A minibinder for an SCP2 domain-containing protein

The surface that the binder covered on its target, an SCP2 domain-containing protein from Rhabditomorpha, was formed mostly by two helical stretches and the loops and short strand between them. It presented phenylalanine, methionine and isoleucine side chains among polar and charged neighbours.

Target sequence: MTFKSDVVFDEIKERINTEKELAKKVSTAFRITVTASDGTVKKWTVDTKSDPAYVGDEDREVEVEINIKDEDFMKIAQGKMKPDQAFMQGKMKLKGNITKAMKLKTILDPSMLKSKL

Starting binder, 86 residues: SEAALEAEIERNFDEALRLVRHYLARTKSEEHKEDARDLISFFSLLKAQFRAQAVDRKRHYLEMAKLAIKQYKARTAADAAAGELN

Predicted structure:
């Protein structure tokens, strides 16, 4: 099954590889696990600390783990839901370094992602 | 007890906020100021709303507060040693 969020992760990969200052500003390794409506899961490593930065399925050491439904992740990327609201409503689960987790807002900024999609 | 858990959460949110605000007032880095402001807003929201949450969510919030306390104590100490605080 194709995940709707695949396009978002592809865009993130393009951005952190073309904008070195973005990777440096984020400077966080995330594990983002999205769950489709049929219950299948896809795990992404988004590692902006490495040079070159990495977005893919490789199992690397991470500082922040995020679990969220595929459709809710899309809503955040589209600017239809704020990350803080998703967390408070239990739609997004966070583990790990909370200070670095706040950098998720920077890589999921709808103004940057939406303009590229 | 749940009342004891809630009191512990509130104490740890208050301590986390105190430490992050203290760092915000002293850091020379505009990027670190922005990070601190974001975290202050986030913990303020959690402090206002955590009592309505399920117990497992409350325990998670406590873990988040404790981690922030540890991290900001270490960051303040490191920046002070490097001469990077006002």
């Amino acid at each position: 099954m194709t995940f709707k969020s695949d396009v978002v992760f592809d865009e993130i990969k393009e951005r952190i590889n073309t904008e070195k200052e973005l990777a440096k500003k984020v400077s966080t390794a995330f594990r983002i696990t999205v769950t489709a409506s049929d219950g299948t899961v896809k795990k992404w490593t988004v590692d902006t600390k490495s040079d070159p930065a990495y977005v893919g399925d490789e199992d690397r050491e991470v500082e922040v783990e995020i679990n969220i439904k595929d459709e809710d992740f899309m809503k955040i990327a589209q600017g239809k839901m704020k990350p803080d609201q998703a967390f408070m409503q239990g739609k997004m689960k966070l583990k790990g370094n909370i200070t670095k987790a706040m950098k998720l807002k920077t890589i999921l900024d709808p103004s940057m992602l939406k303009s590229k999609l | 007890s749940e009342a004891a858990l809630e009191a512990e959460i509130e104490r740890n949110f208050d301590e986390a906020l105190r430490l992050v605000r203290h760092y915000l007032a002293r850091t020379k880095s505009e990027e670190h100021k922005e990070d601190a402001r974001d975290l202050i807003s986030f913990f303020s929201l959690l402090k206002a709303q955590f009592r309505a949450q399920a117990v497992d969510r409350k325990r998670h919030y406590l873990e988040m507060a404790k981690l922030a306390i540890k991290q900001y104590k270490a960051r303040t100490a490191a920046d002070a040693a490097a001469g990077e605080l006002n």

All structures here were predicted, and every statement about binding rests on scoring their interfaces, with nothing measured.

At the start, F42, L45, L46 and Q49 on binder helix 2 together covered target F87, M88, I98 and M102, while binder E31 and D35 formed salt bridges to target K103. Helix 3 added nonpolar contacts and hydrogen bonds. Each step mutated the incumbent, the best binder so far.

Step 1 changed Y to H at position 61, and computed binding stayed about level. Either ring lay against target F87. Binder D35 gained contact with target T99, while binder F42 left target I98, and the hydrogen bonds from binder H60 and Q71 to target L94 and N97 disappeared. Histidine seemed an adequate substitute, but the starting design remained the incumbent.

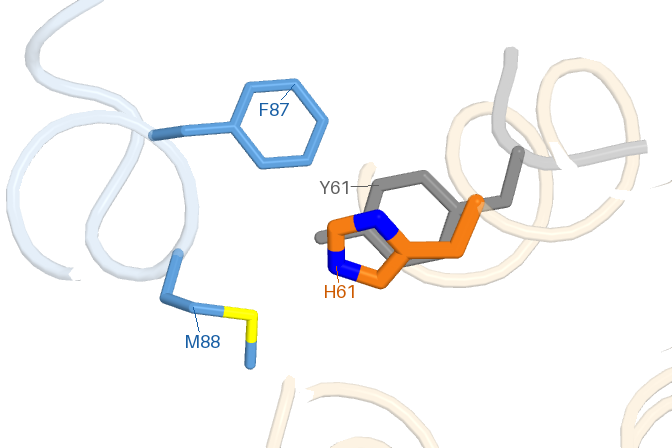
Y to H at position 61 beside target F87 and M88, with the old side chain gray, the new one orange and target residues blue. The close-ups each come from a single predicted structure, whose polar contacts are dashed; the text goes by what most predictions agree on, which may be fewer bonds.

Step 2, F to R at position 43, sent computed binding sharply down. This helix 2 phenylalanine had no consistent contact with the target, and the mutant could not be placed reliably, so contacts did not explain the loss. Possibly the ring supported the binder's own fold in a way a charged side chain could not.

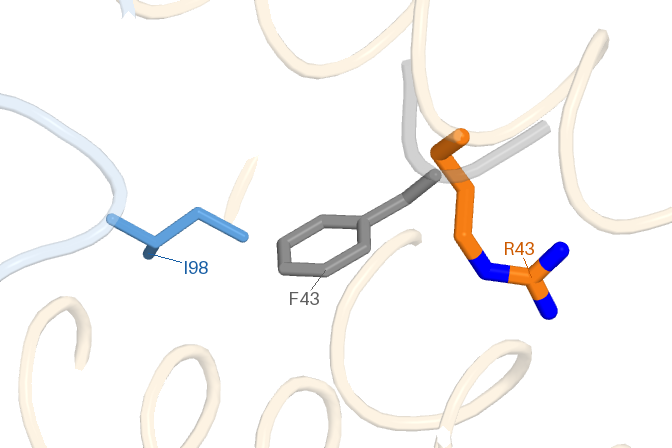
F to R at position 43, shown with target I98.

Step 3 combined F to I at position 42 with L to I at position 45, and the variant was predicted to bind far more weakly. On helix 2, F42 had touched target F87, I98 and M102, and L45 had met target M88. No dependable complex emerged afterwards. Isoleucine is also hydrophobic, but it branches close to the backbone and may have fitted or held the helix less well. Neither mutation was tested alone.

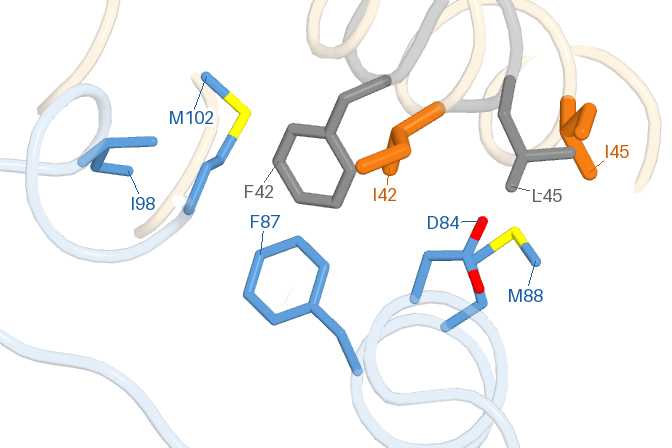
F to I at position 42 and L to I at position 45, with target D84, F87, M88, I98 and M102.

In step 4, Q to M at position 53 lowered computed binding. The glutamine, in a binder loop, had only grazed target M88, whereas methionine settled against it. Other contacts formed too, but binder L46 and M64 lost touch with target F87, and binder R57 lost its hydrogen bond to that residue's backbone. The local gain may have cost more in the surrounding fit.

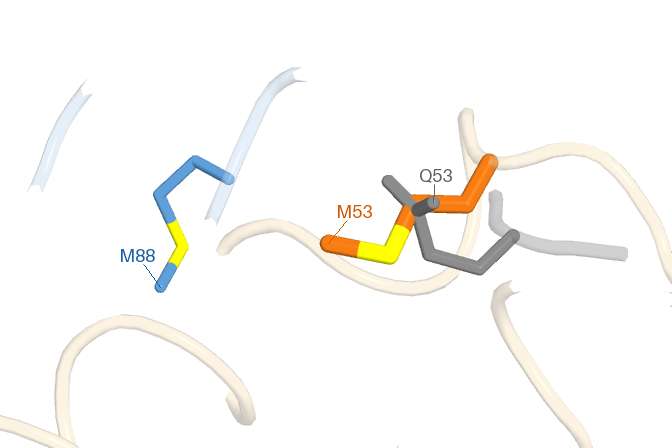
Q to M at position 53, next to target M88.

Step 5 changed Y to W at position 61, with little effect on predicted binding. The larger ring kept the contact with target F87 and also reached M88, while binder R57 lost its hydrogen bond to the target backbone. Taken with step 1, this suggested that the position accepted aromatic rings of different sizes. The incumbent stayed.

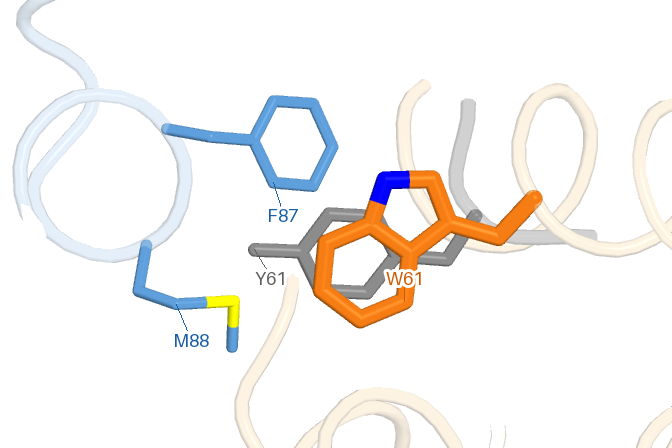
Y to W at position 61, with target F87 and M88.

Step 6 paired L to F at position 39 with L to F at position 67, and computed binding went down. L39 on helix 2 had lightly brushed target I98, T99 and M102, and L67 on helix 3 had rested on target N97. The mutant's placement was uncertain. One or both rings may have crowded this part of the interface.

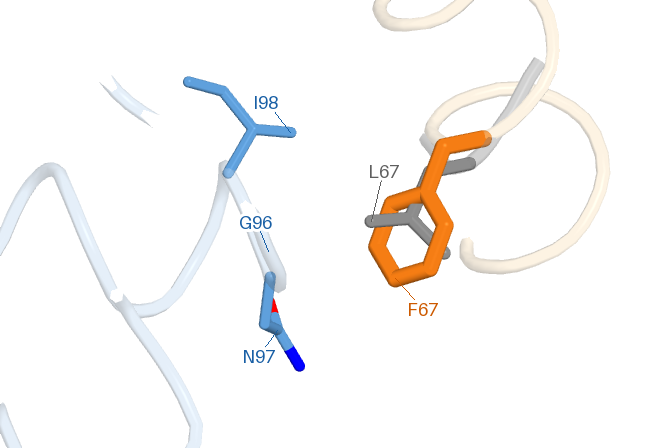
L to F at position 67, with target G96, N97 and I98.

With R to Y at position 57 and L to Y at position 67, step 7 gave much weaker predicted binding. These helix 3 residues had supplied a hydrogen bond to the backbone of target F87 and a contact with target N97, respectively. The tyrosine variant found no convincing arrangement on the target. Rigid bulk was a plausible cause, though either position could have been responsible.

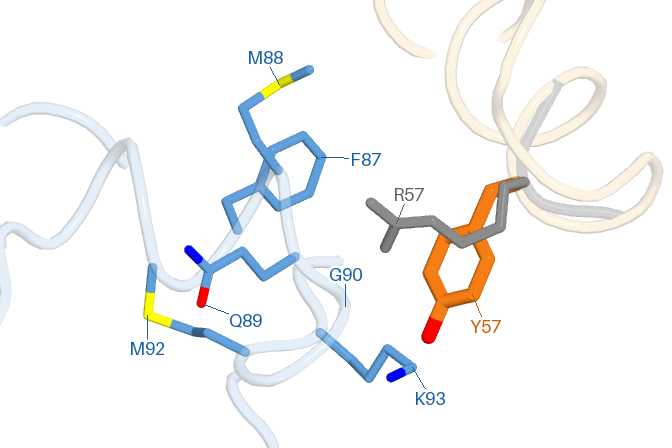
R to Y at position 57, with the variant overlaid on the earlier design's pose beside target F87, M88, Q89, G90, M92 and K93.

Step 8 made F to L at position 42 and Q to S at position 49, and computed binding fell. Leucine kept target M102 and picked up D84, but no longer reached F87 or I98. The short serine scarcely met target M88, which glutamine had covered. Binder Q71 also traded its hydrogen bonds to target N97 and T99 for the I98 backbone. The smaller side chains probably left the hydrophobic patch less well buried.

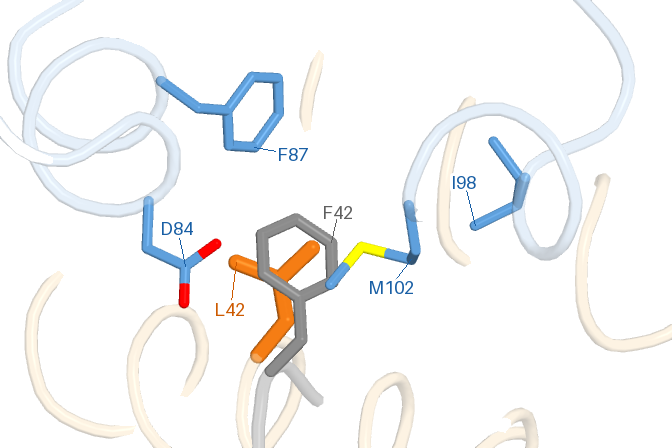
F to L at position 42, among target D84, F87, I98 and M102.

After step 9, D to W at position 38, the design was predicted to bind more weakly. The helix 2 aspartate had made only glancing contact with target M102, and the mutant gave no trustworthy complex. A nearby methionine might seem to suit tryptophan, but target K105 was also close, and the site may have preferred something smaller and polar.

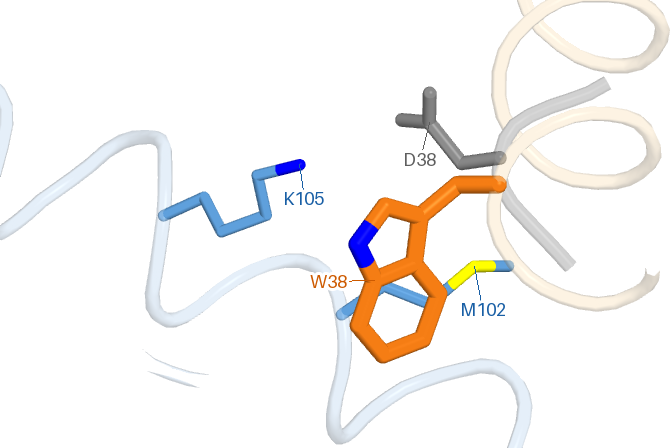
D to W at position 38, with target M102 and K105.

Step 10 changed R to T at position 57, and computed binding went up greatly. Arginine's hydrogen bond to the backbone of target F87 gave way to close contact between threonine and target G90. Glycine has no side chain, so a compact partner may have let helix 3 sit better against this loop. Binder D35, F42 and H60 gained contacts with target T99, D84 and K93, respectively, although the losses included the salt bridge from binder E31 to target K103. This variant became the incumbent.

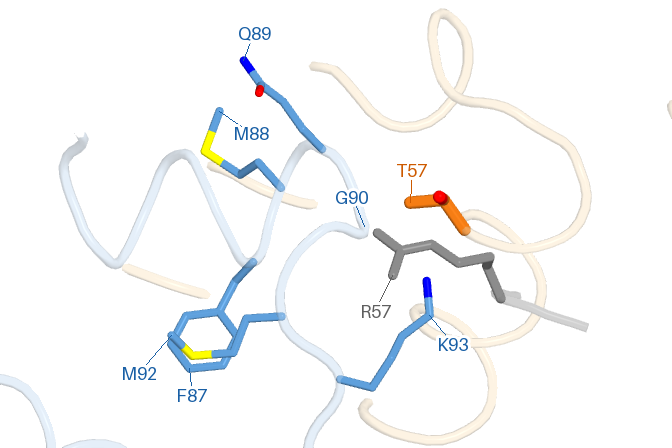
R to T at position 57, with target F87, M88, Q89, G90, M92 and K93.

Step 11 added L to F at position 39 and L to V at position 67, which weakened predicted binding. Phenylalanine kept leucine's contact with target I98 and extended to M102. At position 67, leucine had only skimmed target G96, and valine skimmed G96 and I98. These contacts did not explain the decline. Phenylalanine at 39 had now appeared in two losing variants, but each also altered position 67.

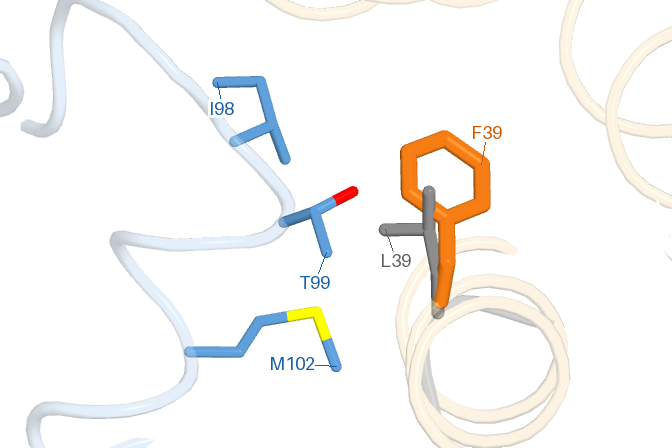
L to F at position 39, with target I98, T99 and M102.

Step 12 tried Q to M at position 53 in the T57 background, and computed binding again went down. Methionine made fuller contact with target M88 than glutamine had. Despite some gains elsewhere, binder F42 and H60 lost their recently acquired contacts with target D84 and K93, and binder Q71 lost a hydrogen bond to the backbone of target I98. In both backgrounds, this loop mutation appeared to disturb the helices' fit.

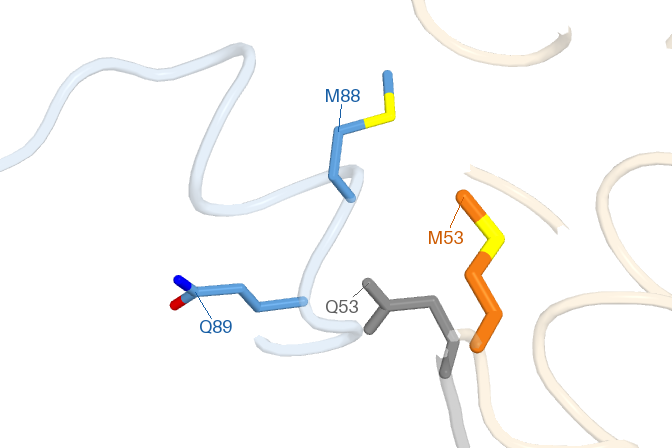
Q to M at position 53, with target M88 and Q89.

In step 13, M to V at position 64 produced a design predicted to bind much more tightly. On helix 3, methionine had touched target L94 and I98, whereas valine sat against F87 and I98. A short, less flexible hydrophobic side chain may have fitted between these residues more snugly, with less freedom to lose on binding. V64 joined T57 in the incumbent.

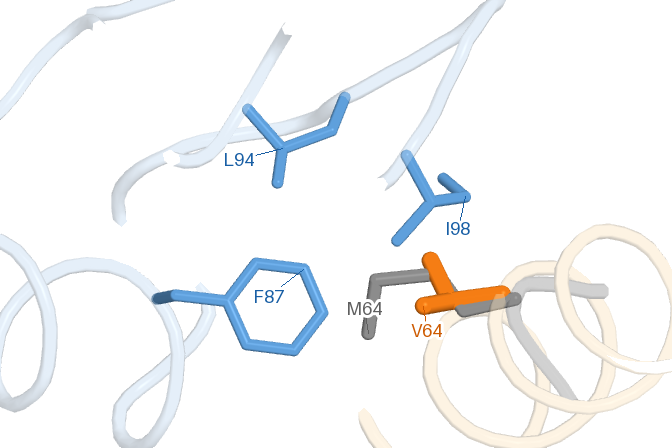
M to V at position 64, with target F87, L94 and I98.

Step 14 combined Y to H at position 61 with Y to M at position 72, and computed binding rose. Histidine preserved tyrosine's contacts with target F87 and M88, including a hydrogen bond to the M88 backbone. Farther along helix 3, methionine gave up Y72's hydrogen bond to target T99 and found no lasting partner. The gains came on helix 2, where E34 formed a salt bridge to target K25, D38 met target M102, and L39 met target I98 as binder F43 left it. The pair may have shifted how the binder sat, but neither mutation could be credited alone. Both were carried forward.

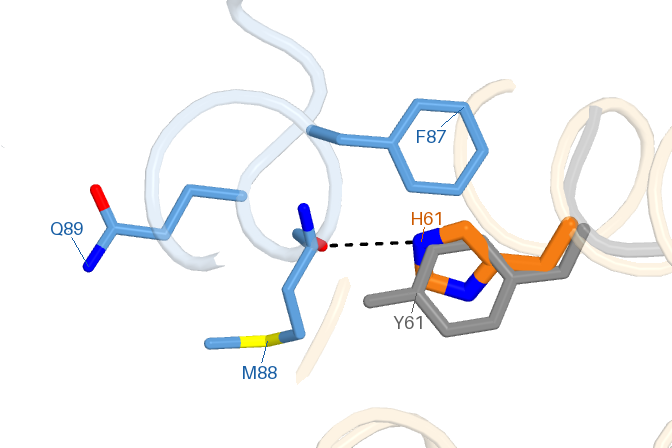
Y to H at position 61, with target F87, M88 and Q89.

Step 15, D to Q at position 38 with H to D at position 60, left predicted binding essentially unchanged. Glutamine still touched target M102 but lost the salt bridge to K105. On helix 3, histidine had contacted target F87, K93 and L94 and hydrogen-bonded to the L94 backbone, and aspartate replaced all this with a salt bridge to K93. Binder E34 also parted from target K25. The new charge pair may have offset the losses, and the incumbent was retained.

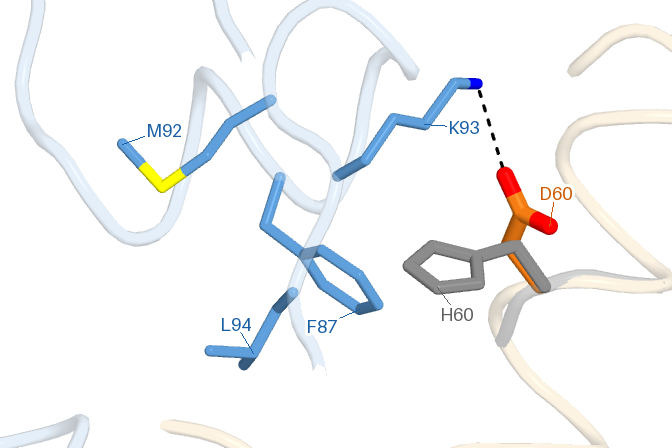
H to D at position 60, with target F87, M92, K93 and L94.

Step 16 changed I to V at position 9, and computed binding held steady. Neither side chain on helix 1 engaged the target, consistent with a conservative mutation away from the interface mattering little. It was not kept.

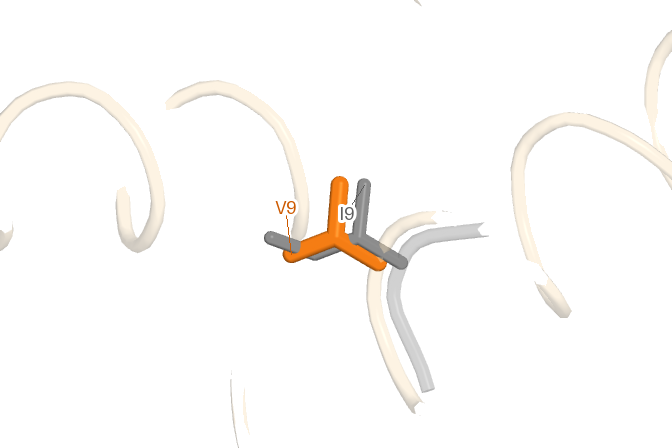
I to V at position 9, with no target residue close enough to be drawn.

The best design was therefore the one from step 14, predicted to bind far more tightly than the start and with a confidently modelled interface. It carried R to T at position 57, Y to H at position 61, M to V at position 64 and Y to M at position 72.

Final sequence: SEAALEAEIERNFDEALRLVRHYLARTKSEEHKEDARDLISFFSLLKAQFRAQAVDTKRHHLEVAKLAIKQMKARTAADAAAGELN

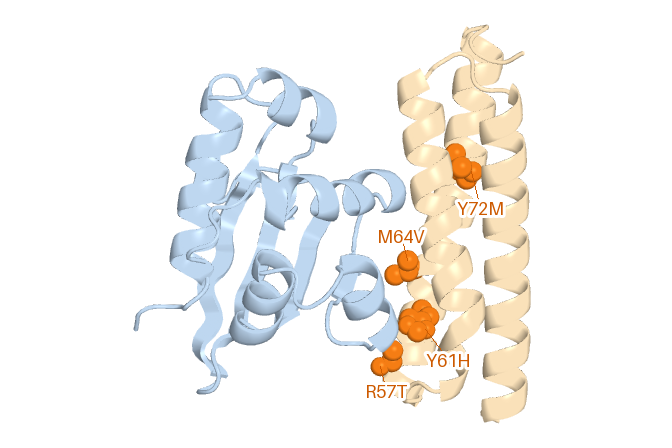
The whole final complex, with the target pale blue, the binder pale orange and side chains that differ from the start as orange spheres.

The predictions favored a binder that covered target F87, M88, I98 and M102 with well-fitted hydrophobic side chains. Helix 2 did this with phenylalanine at 42 and leucines at 39, 45 and 46, helped by Q49. On helix 3, the clearest preferences were for compact residues: threonine at 57 against target G90, and valine at 64 against target F87 and I98. Position 61 accepted each aromatic ring tried. Around this core, binder H60 and Q71 hydrogen-bonded to the target backbone, and acidic binder residues 34, 35 and 38 paired with target K25, K103 and K105, though some polar contacts appeared exchangeable.

The predictions disfavored arginine at binder position 43, tryptophan at 38 and methionine at 53. On the less certain evidence of paired mutations, they also argued against shrinking F42 and against aromatic rings at 39 or 67.